# Shaping a nanobody against a TlpA family disulfide reductase

The starting design is a 113-residue nanobody (VHH), modelled with all three of its binding loops, CDR1 to CDR3, against a TlpA family protein disulfide reductase from Mucilaginibacter segetis.

Target sequence: MLKGRNIKTDYSKNQYTLINFWASYCVPCRQENADLRQLYDKYKNKGFNIVSISIDENKDYWRQASRQDSIPWLNIAELTEQQGSKNIKNFAVKIIPSNYLIDSKGRIIAKDVSFTDLKKQVSENIE

Starting nanobody: QVQLQESGGGLVQPGGSLRLSCAASGTTTGIWGLGWYRQAPGKERELVASIPSGIPPKYAESVEGRFTISRDNVKNTLYLQMNSLKPEDTAMYYCRDFTRFSWGQGTQVTVSS

Structure prediction before any mutation:
């Protein structure tokens, strides 16, 4: 059972939680945030949640990118060098964008899921 | 695999200019998490400039107003225009890909009379 020490969210409140690693300088991450917002807006009260973890070292970059992308879900950042990041180590992140789809028991059920596959998973399995 | 290759370093007199290039090549396009660092002898590596997506670039205070970071999306190349160079700018300059946690091999800039 996955218990993220640096992520304070209750997986049991949602059928699916997407843990999403991103940064202000990551063009494909930024493009994906818009897609994720549409999915989140549709399913956020139906058992789908997103937690974004930024690997930005600069607070202003993280805050401005978050505002520009209008991120409405829990969005955290350690604001530390990549080698000192507990979340990068705990999730073994080697590249961004990266994500993990987590079930209600905290189990990882998919890694690096495409937006298309995520949308299909959520829309077909959440009523 | 993305490969980063820096170029454009050299010996220049104080007050001179150099333009550094960082070419990113490989099977992946859209490598936007690039920035410039430098390391002077006996010093720690420091961030010189970075350019996030859709946000104005930021510079180390010591180079503000003298250095300009830019990128060419067609050539997938990052540039650092360095004007009004000072001896304190002498360092090995590195290109970094923040999205892949990787570094180039560096290009030497030496500013001396």
């Amino acid at each position: 059972m996955l218990k993220g020490r640096n992520i304070k969210t209750d997986y049991s409140k949602n059928q699916y939680t997407l843990i999403n690693f991103w940064a202000s300088y990551c063009v494909p991450c930024r493009q994906e945030n818009a897609d994720l917002r549409q999915l989140y807006d549709k399913y956020k009260n139906k058992g789908f949640n997103i937690v974004s973890i930024s690997i930005d070292e600069n607070k202003d970059y993280w805050r401005q990118a978050s505002r520009q992308d209008s991120i409405p879900w829990l969005n955290i950042a350690e604001l530390t060098e990549q080698q000192g990041s507990k979340n990068i180590k705990n999730f073994a992140v080697k590249i961004i964008p990266s994500n993990y789809l987590i079930d209600s028991k905290g189990r990882i059920i998919a890694k690096d899921v495409s937006f298309t596959d995520l949308k299909k998973q959520v829309s077909e399995n959440i009523e | 695999q993305v490969q980063l290759q820096e170029s454009g370093g050299g010996l220049v007199q104080p007050g001179g200019s150099l333009r550094l290039s960082c070419a990113a090549s490989g099977t992946t396009t859209g490598i936007w998490g690039l920035g410039w660092y430098r390391q002077a002898p006996g010093k720690e590596r420091e961030l010189v400039a970075s350019i996030p997506s859709g946000i104005p670039p930021k510079y180390a205070e010591s180079v503000e107003g003298r250095f300009t970071i830019s990128r060419d999306n067609v050539k997938n190349t990052l540039y650092l225009q360095m004007n009004s160079l000072k001896p304190e700018d002498t360092a090995m300059y590195y290109c970094r890909d923040f999205t892949r946690f990787s570094w180039g091999q560096g290009t030497q800039v030496t500013v001396s009379s």

All structures and effects here come from computation, not from experiment. Residues are numbered sequentially along each chain rather than by an antibody scheme.

In CDR1, Trp32 rests on target Val27. In CDR2, Pro52 lies against target Ser24, Tyr25 and Tyr61, while binder Ile55 meets the target helix carrying Tyr61, Gln64 and Ala65. In CDR3, Arg96 forms a salt bridge with target Glu57, Phe98 leans on target Tyr25, and Thr99 pairs backbone to backbone with target Ile96. Binder Phe101 covers a largely hydrophobic patch formed by target Ile55, Gln82, Ile88, Val93 and Lys94.

## Round 1: CDR2 and CDR3

Carrying p.Ser53Asp + p.Phe101Ile, the nanobody is predicted to bind far worse than the starting design. Ser53 had made backbone hydrogen bonds to target Ser24 and Arg30, and Phe101 had covered the hydrophobic patch. The variant cannot be placed reliably, so we cannot separate the added charge from the lost ring.

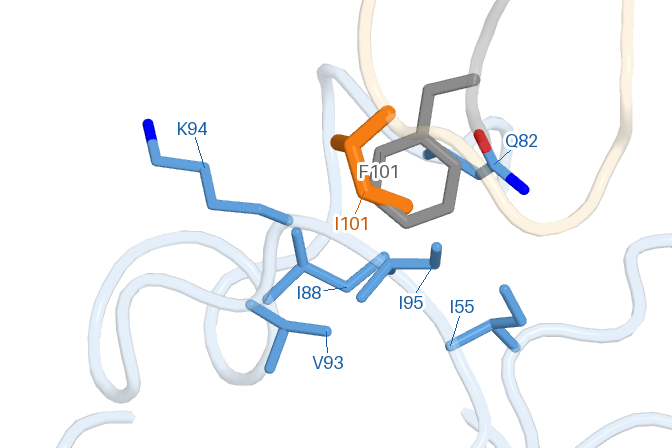
The change p.Phe101Ile, with the old side chain gray, the new one orange, and target residues including Ile55, Ile88 and Val93 blue. The close-ups each come from a single predicted structure, whose polar contacts are dashed; a bond that most other predictions lack is treated as absent in the text.

## Round 2: CDR2

With p.Pro52Leu + p.Gly54Tyr in place, the target is predicted to be engaged better than by the starting design. Leu52 keeps target Tyr25 and Tyr61 but leaves Ser24. Position 54 trades a backbone hydrogen bond to target Gln68 for packing against Tyr25, Val27 and Arg30. The added surface plausibly outweighs the hydrogen bonds lost here and at binder Gly33, Ser50 and Ser53, though neither change is tested alone. Both carry forward.

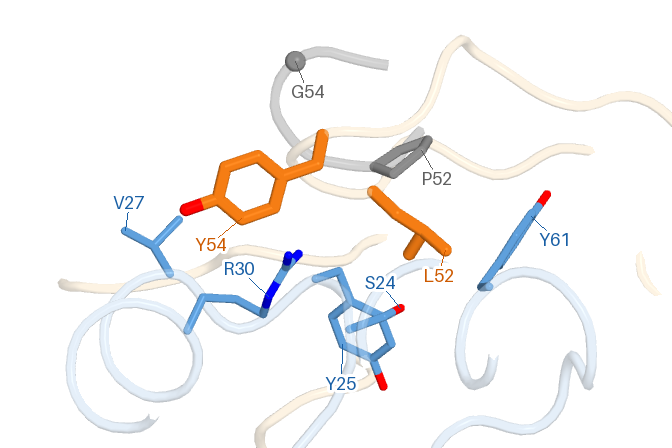
The changes p.Pro52Leu + p.Gly54Tyr near target Tyr25, Val27 and Tyr61, with the old binder laid onto the new pose.

## Round 3: CDR2

Here is what p.Leu52Arg does to this binder: it lowers predicted affinity. Arg52 leaves target Tyr61 and forms a salt bridge with Glu57, while binder Arg96 loses its own bridge to that residue. The new ion pair thus seems only to replace an existing one. Leucine stays.

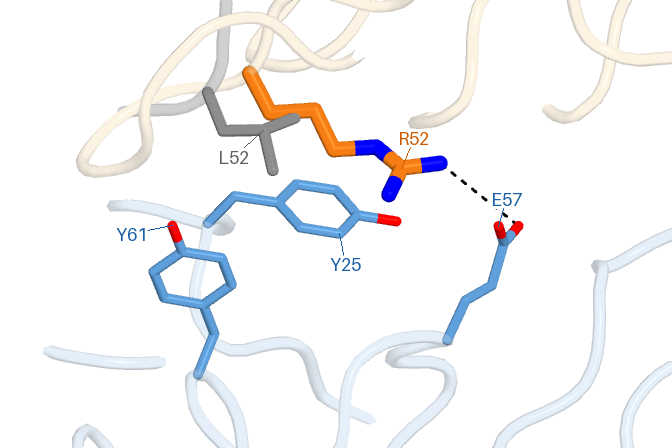
The change p.Leu52Arg beside target Tyr25, Glu57 and Tyr61.

## Round 4: CDR2

Variant p.Ile55Tyr shows increased predicted affinity relative to the best design so far. By now binder Ile55 touches only target Tyr61. Tyrosine also reaches target Ser24 and Tyr25, and hydrogen-bonds to Ser24 and the Tyr61 backbone. A ring with a polar tip appears to suit this mixed surface, even though binder Arg96 loses its salt bridge. The change is kept.

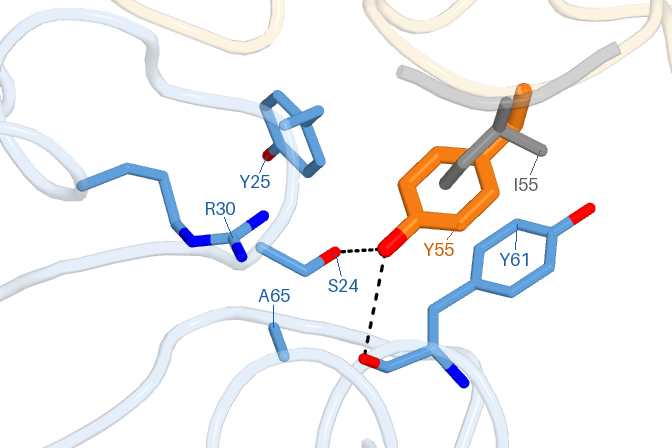
The change p.Ile55Tyr among target Ser24, Tyr25 and Tyr61.

## Round 5: CDR2

Carrying p.Tyr55Pro, the nanobody is expected to bind far worse than the best design so far. Tyrosine's packing and hydrogen bonds vanish, and Pro55 finds no lasting contact. Neighbouring Tyr54 also slips off target Val27. Proline probably lacks the reach, and its constrained backbone may reshape the loop.

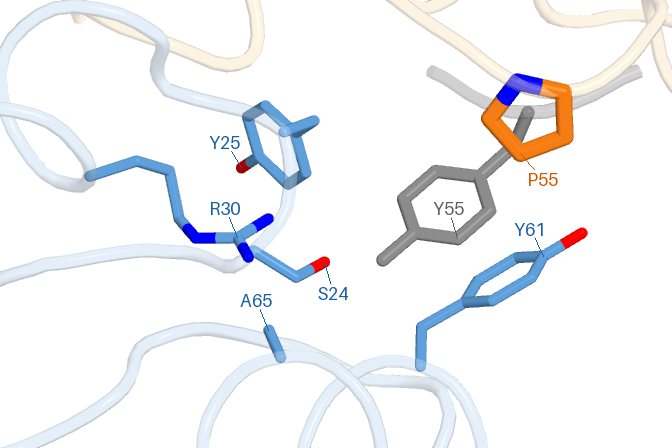
The change p.Tyr55Pro near target Ser24, Tyr25 and Tyr61.

## Round 6: all three loops

With p.Gly33Leu + p.Leu52Phe + p.Tyr54Phe + p.Thr99Ser in place, predicted engagement is far worse than for the best design so far. Binder positions 33, 52 and 54 had all bordered target Tyr25, and Thr99 had held target Ile96. Crowding around Tyr25 is conceivable, but there is no trustworthy complex in which to check.

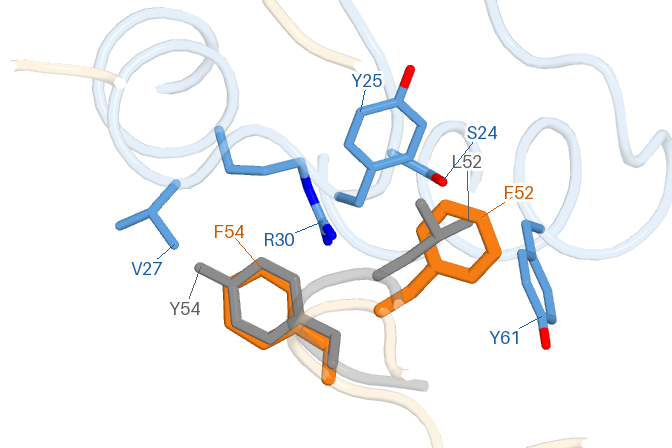
The changes p.Leu52Phe + p.Tyr54Phe near target Tyr25, Val27 and Tyr61.

## Round 7: CDR2

Here is what p.Leu52Lys does: it leaves predicted affinity about unchanged. Lys52 keeps target Tyr25 and loses Tyr61, as arginine did, but forms no salt bridge. Neither positive charge nor the missing Tyr61 contact therefore seems enough to explain round 3, although the surrounding design has since changed. Leu52 is retained.

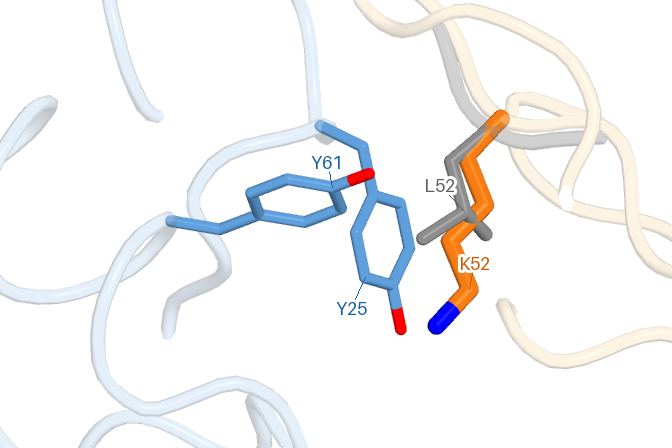
The change p.Leu52Lys beside target Tyr25 and Tyr61.

## Round 8: CDR3

Variant p.Phe101Met roughly matches the best design so far in computed affinity. Methionine covers the same hydrophobic patch, giving up only nearby target Ile95, and binder Arg96 regains its bridge to target Glu57. A flexible nonpolar chain can apparently stand in for the ring. Phe101 remains.

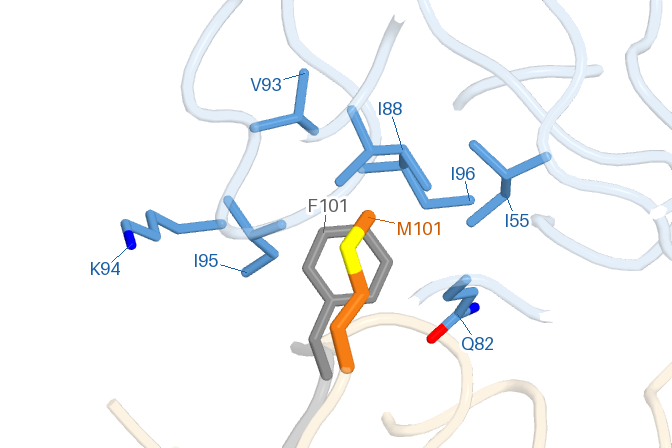
The change p.Phe101Met among target Ile55, Ile88, Val93 and Ile95.

## Round 9: CDR3

Carrying p.Phe98His + p.Phe101Tyr, the nanobody is modelled to bind worse than the best design so far. His98 stays on target Tyr25, but binder positions 98 and 96 both lose hydrogen bonds to target Gln82. Tyr101 retains only target Ile55 and Ile88. This pair alone cannot tell us which change is responsible.

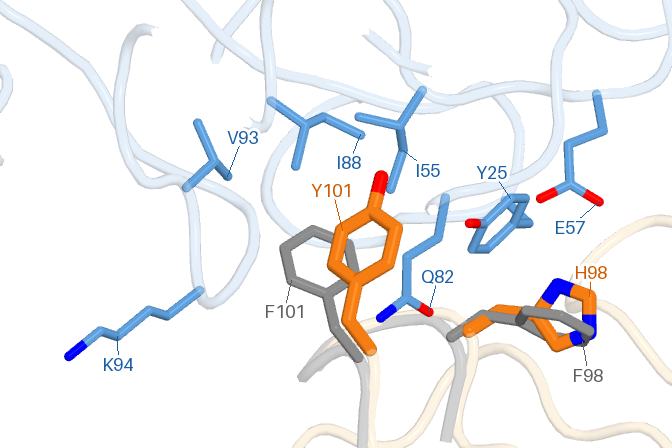
The changes p.Phe98His + p.Phe101Tyr near target Tyr25, Ile55, Gln82 and Ile88.

## Round 10: CDR3

With only p.Phe98His in place, the target is predicted to be engaged about as well as by the best design so far. Histidine again keeps target Tyr25 and loses the backbone bond to Gln82. That points to Tyr101 as the liability in round 9, at least alongside His98, perhaps because its hydroxyl fits poorly among nonpolar side chains. Histidine is not adopted.

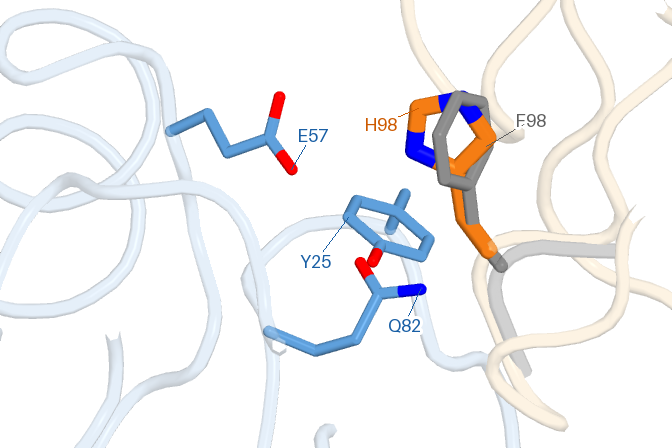
The change p.Phe98His beside target Tyr25, Glu57 and Gln82.

## Round 11: CDR3

Here is what p.Thr99Tyr does: it lowers expected affinity. Both the backbone pairing and the packing with target Ile96 survive, so the contacts do not explain the loss. The larger ring may simply be harder to accommodate.

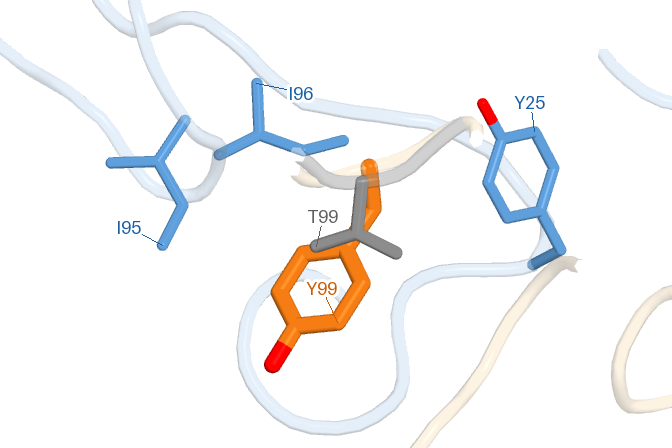
The change p.Thr99Tyr near target Tyr25, Ile95 and Ile96.

## Round 12: CDR2 and CDR3

Variant p.Tyr55Leu + p.Phe98Val shows greatly decreased predicted affinity relative to the best design so far. Both rings had lain against target Tyr25, and leucine cannot reproduce tyrosine's side-chain hydrogen bonds. These losses may matter, but no dependable binding arrangement emerges to show it.

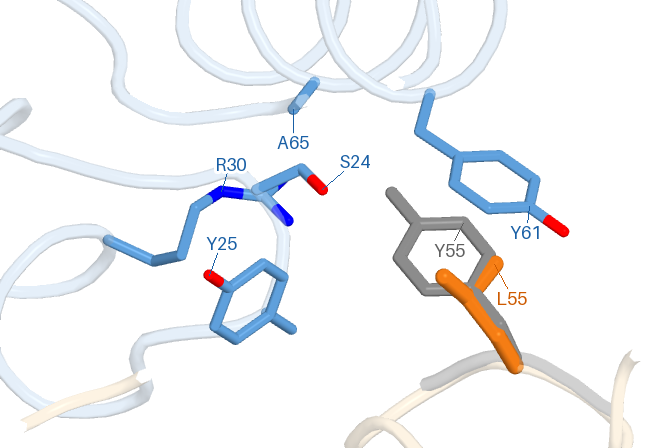
The change p.Tyr55Leu near target Ser24, Tyr25 and Tyr61.

## Round 13: CDR2 and CDR3

Carrying p.Pro56Thr + p.Phe98Trp + p.Thr99Val + p.Phe101Pro, the nanobody is predicted to bind far worse than the best design so far. Pro56 had only grazed target Tyr61, whereas the CDR3 residues had held target Tyr25, Ile96 and the hydrophobic patch. Proline could distort CDR3, but the variant's placement is uncertain and no single change can be blamed.

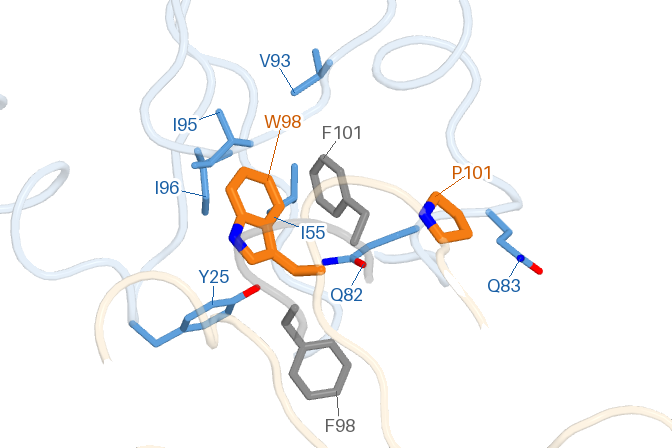
The changes p.Phe98Trp + p.Phe101Pro near target Tyr25, Gln82 and Val93, with the variant laid onto the earlier design's pose.

## Round 14: CDR3

With p.Phe98Lys in place, modelled engagement is better than for the best design so far. Lys98 keeps its backbone hydrogen bond to target Gln82, adds one to Tyr25 in place of ring packing, and forms a salt bridge with target Glu57. That acid has lacked its bridge to binder Arg96 since round 4. A long, positive side chain probably complements it in a way that phenylalanine and mostly neutral histidine cannot. Lys98 carries forward.

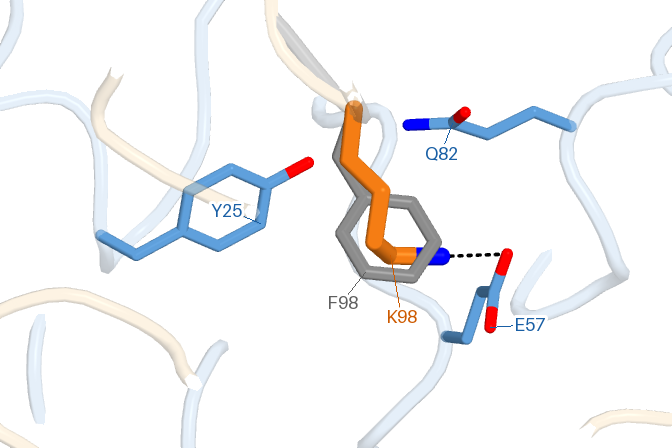
The change p.Phe98Lys beside target Tyr25, Glu57 and Gln82.

## Round 15: all three loops

Here is what p.Thr29Tyr + p.Leu34Met + p.Ser53Glu + p.Phe101Leu does: it raises predicted affinity. Positions 29 and 34 in CDR1 make no persistent target contact before or after. Glu53 extends from target Tyr25 to Val27, while Leu101 keeps target Ile88, Val93 and Lys94 but releases Ile55 and Gln82. Binder Thr99 now meets target Cys26, and framework Trp103 meets target Gln83. Credit belongs to the set, and all four changes are kept.

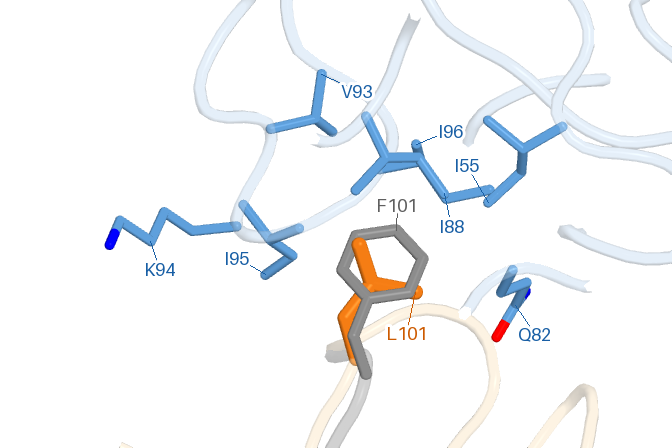
The change p.Phe101Leu among target Ile88, Val93 and Lys94.

## Round 16: CDR3

Variant p.Arg96Asp shows decreased computed affinity relative to the best design so far. Arginine's hydrogen bond to target Gln82 gives way to a glancing touch, and binder Lys98 and Thr99 each lose some packing. Aspartate is probably too short, and its charge may be unwelcome near target Glu57.

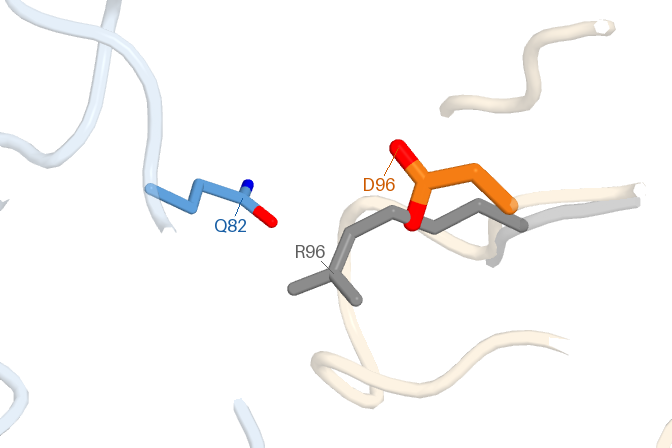
The change p.Arg96Asp beside target Gln82.

## Round 17: all three loops

Carrying p.Trp32Tyr + p.Tyr55Phe + p.Lys98Phe + p.Thr99Asp, the nanobody is expected to bind far worse than the best design so far. Tyr32 spreads onto target Tyr25 and Cys26, but Phe55 lacks the hydroxyl that bonded to the target Tyr61 backbone. Phe98 forfeits the salt bridge with target Glu57, and Asp99 keeps its backbone pairing but loses its packing. These combined losses plausibly outweigh the new bonds that binder Tyr37 and Arg96 make to Glu57.

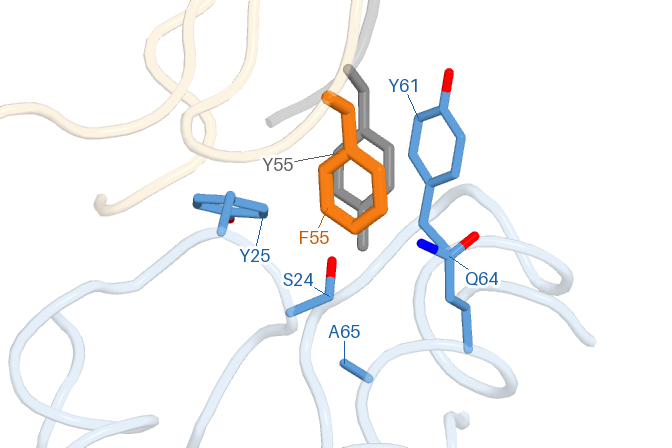
The change p.Tyr55Phe near target Ser24, Tyr25 and Tyr61.

## What this target wants from a binder

The best design overall comes from round 15 and is predicted to bind far better than the start. It carries p.Thr29Tyr + p.Leu34Met + p.Pro52Leu + p.Ser53Glu + p.Gly54Tyr + p.Ile55Tyr + p.Phe98Lys + p.Phe101Leu, and its interface is modelled with confidence.

Final nanobody: QVQLQESGGGLVQPGGSLRLSCAASGTTYGIWGMGWYRQAPGKERELVASILEYYPPKYAESVEGRFTISRDNVKNTLYLQMNSLKPEDTAMYYCRDKTRLSWGQGTQVTVSS

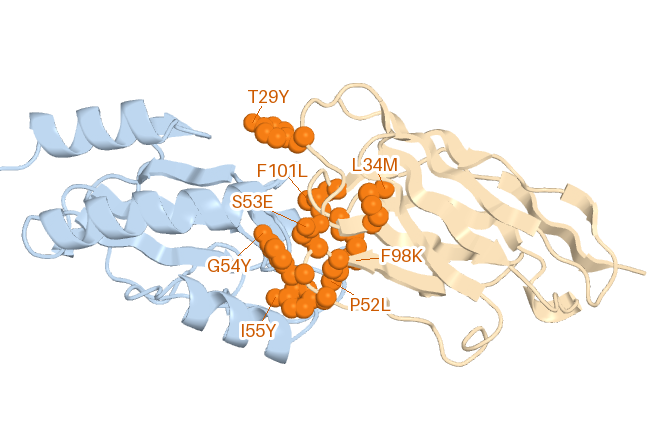
The whole final complex, with the target pale blue, the binder pale orange, and side chains that differ from the start as orange spheres.

In CDR2, the predictions favor broad packing over target Tyr25, Val27 and Tyr61. Binder Leu52 and Tyr54 supply it together, and Tyr55 adds both a ring and a hydrogen-bonding hydroxyl.

In CDR3, they favor long, positive side chains at 96 and 98, facing target Gln82 and Glu57, and a compact threonine at 99 against target Ile96. Position 101 suits a nonpolar side chain on target Ile88 and Val93: phenylalanine, methionine or, with its accompanying changes, leucine.

The predictions argue strongly against proline at binder position 55, and also against arginine at 52, aspartate at 96, tyrosine at 99 and probably tyrosine at 101.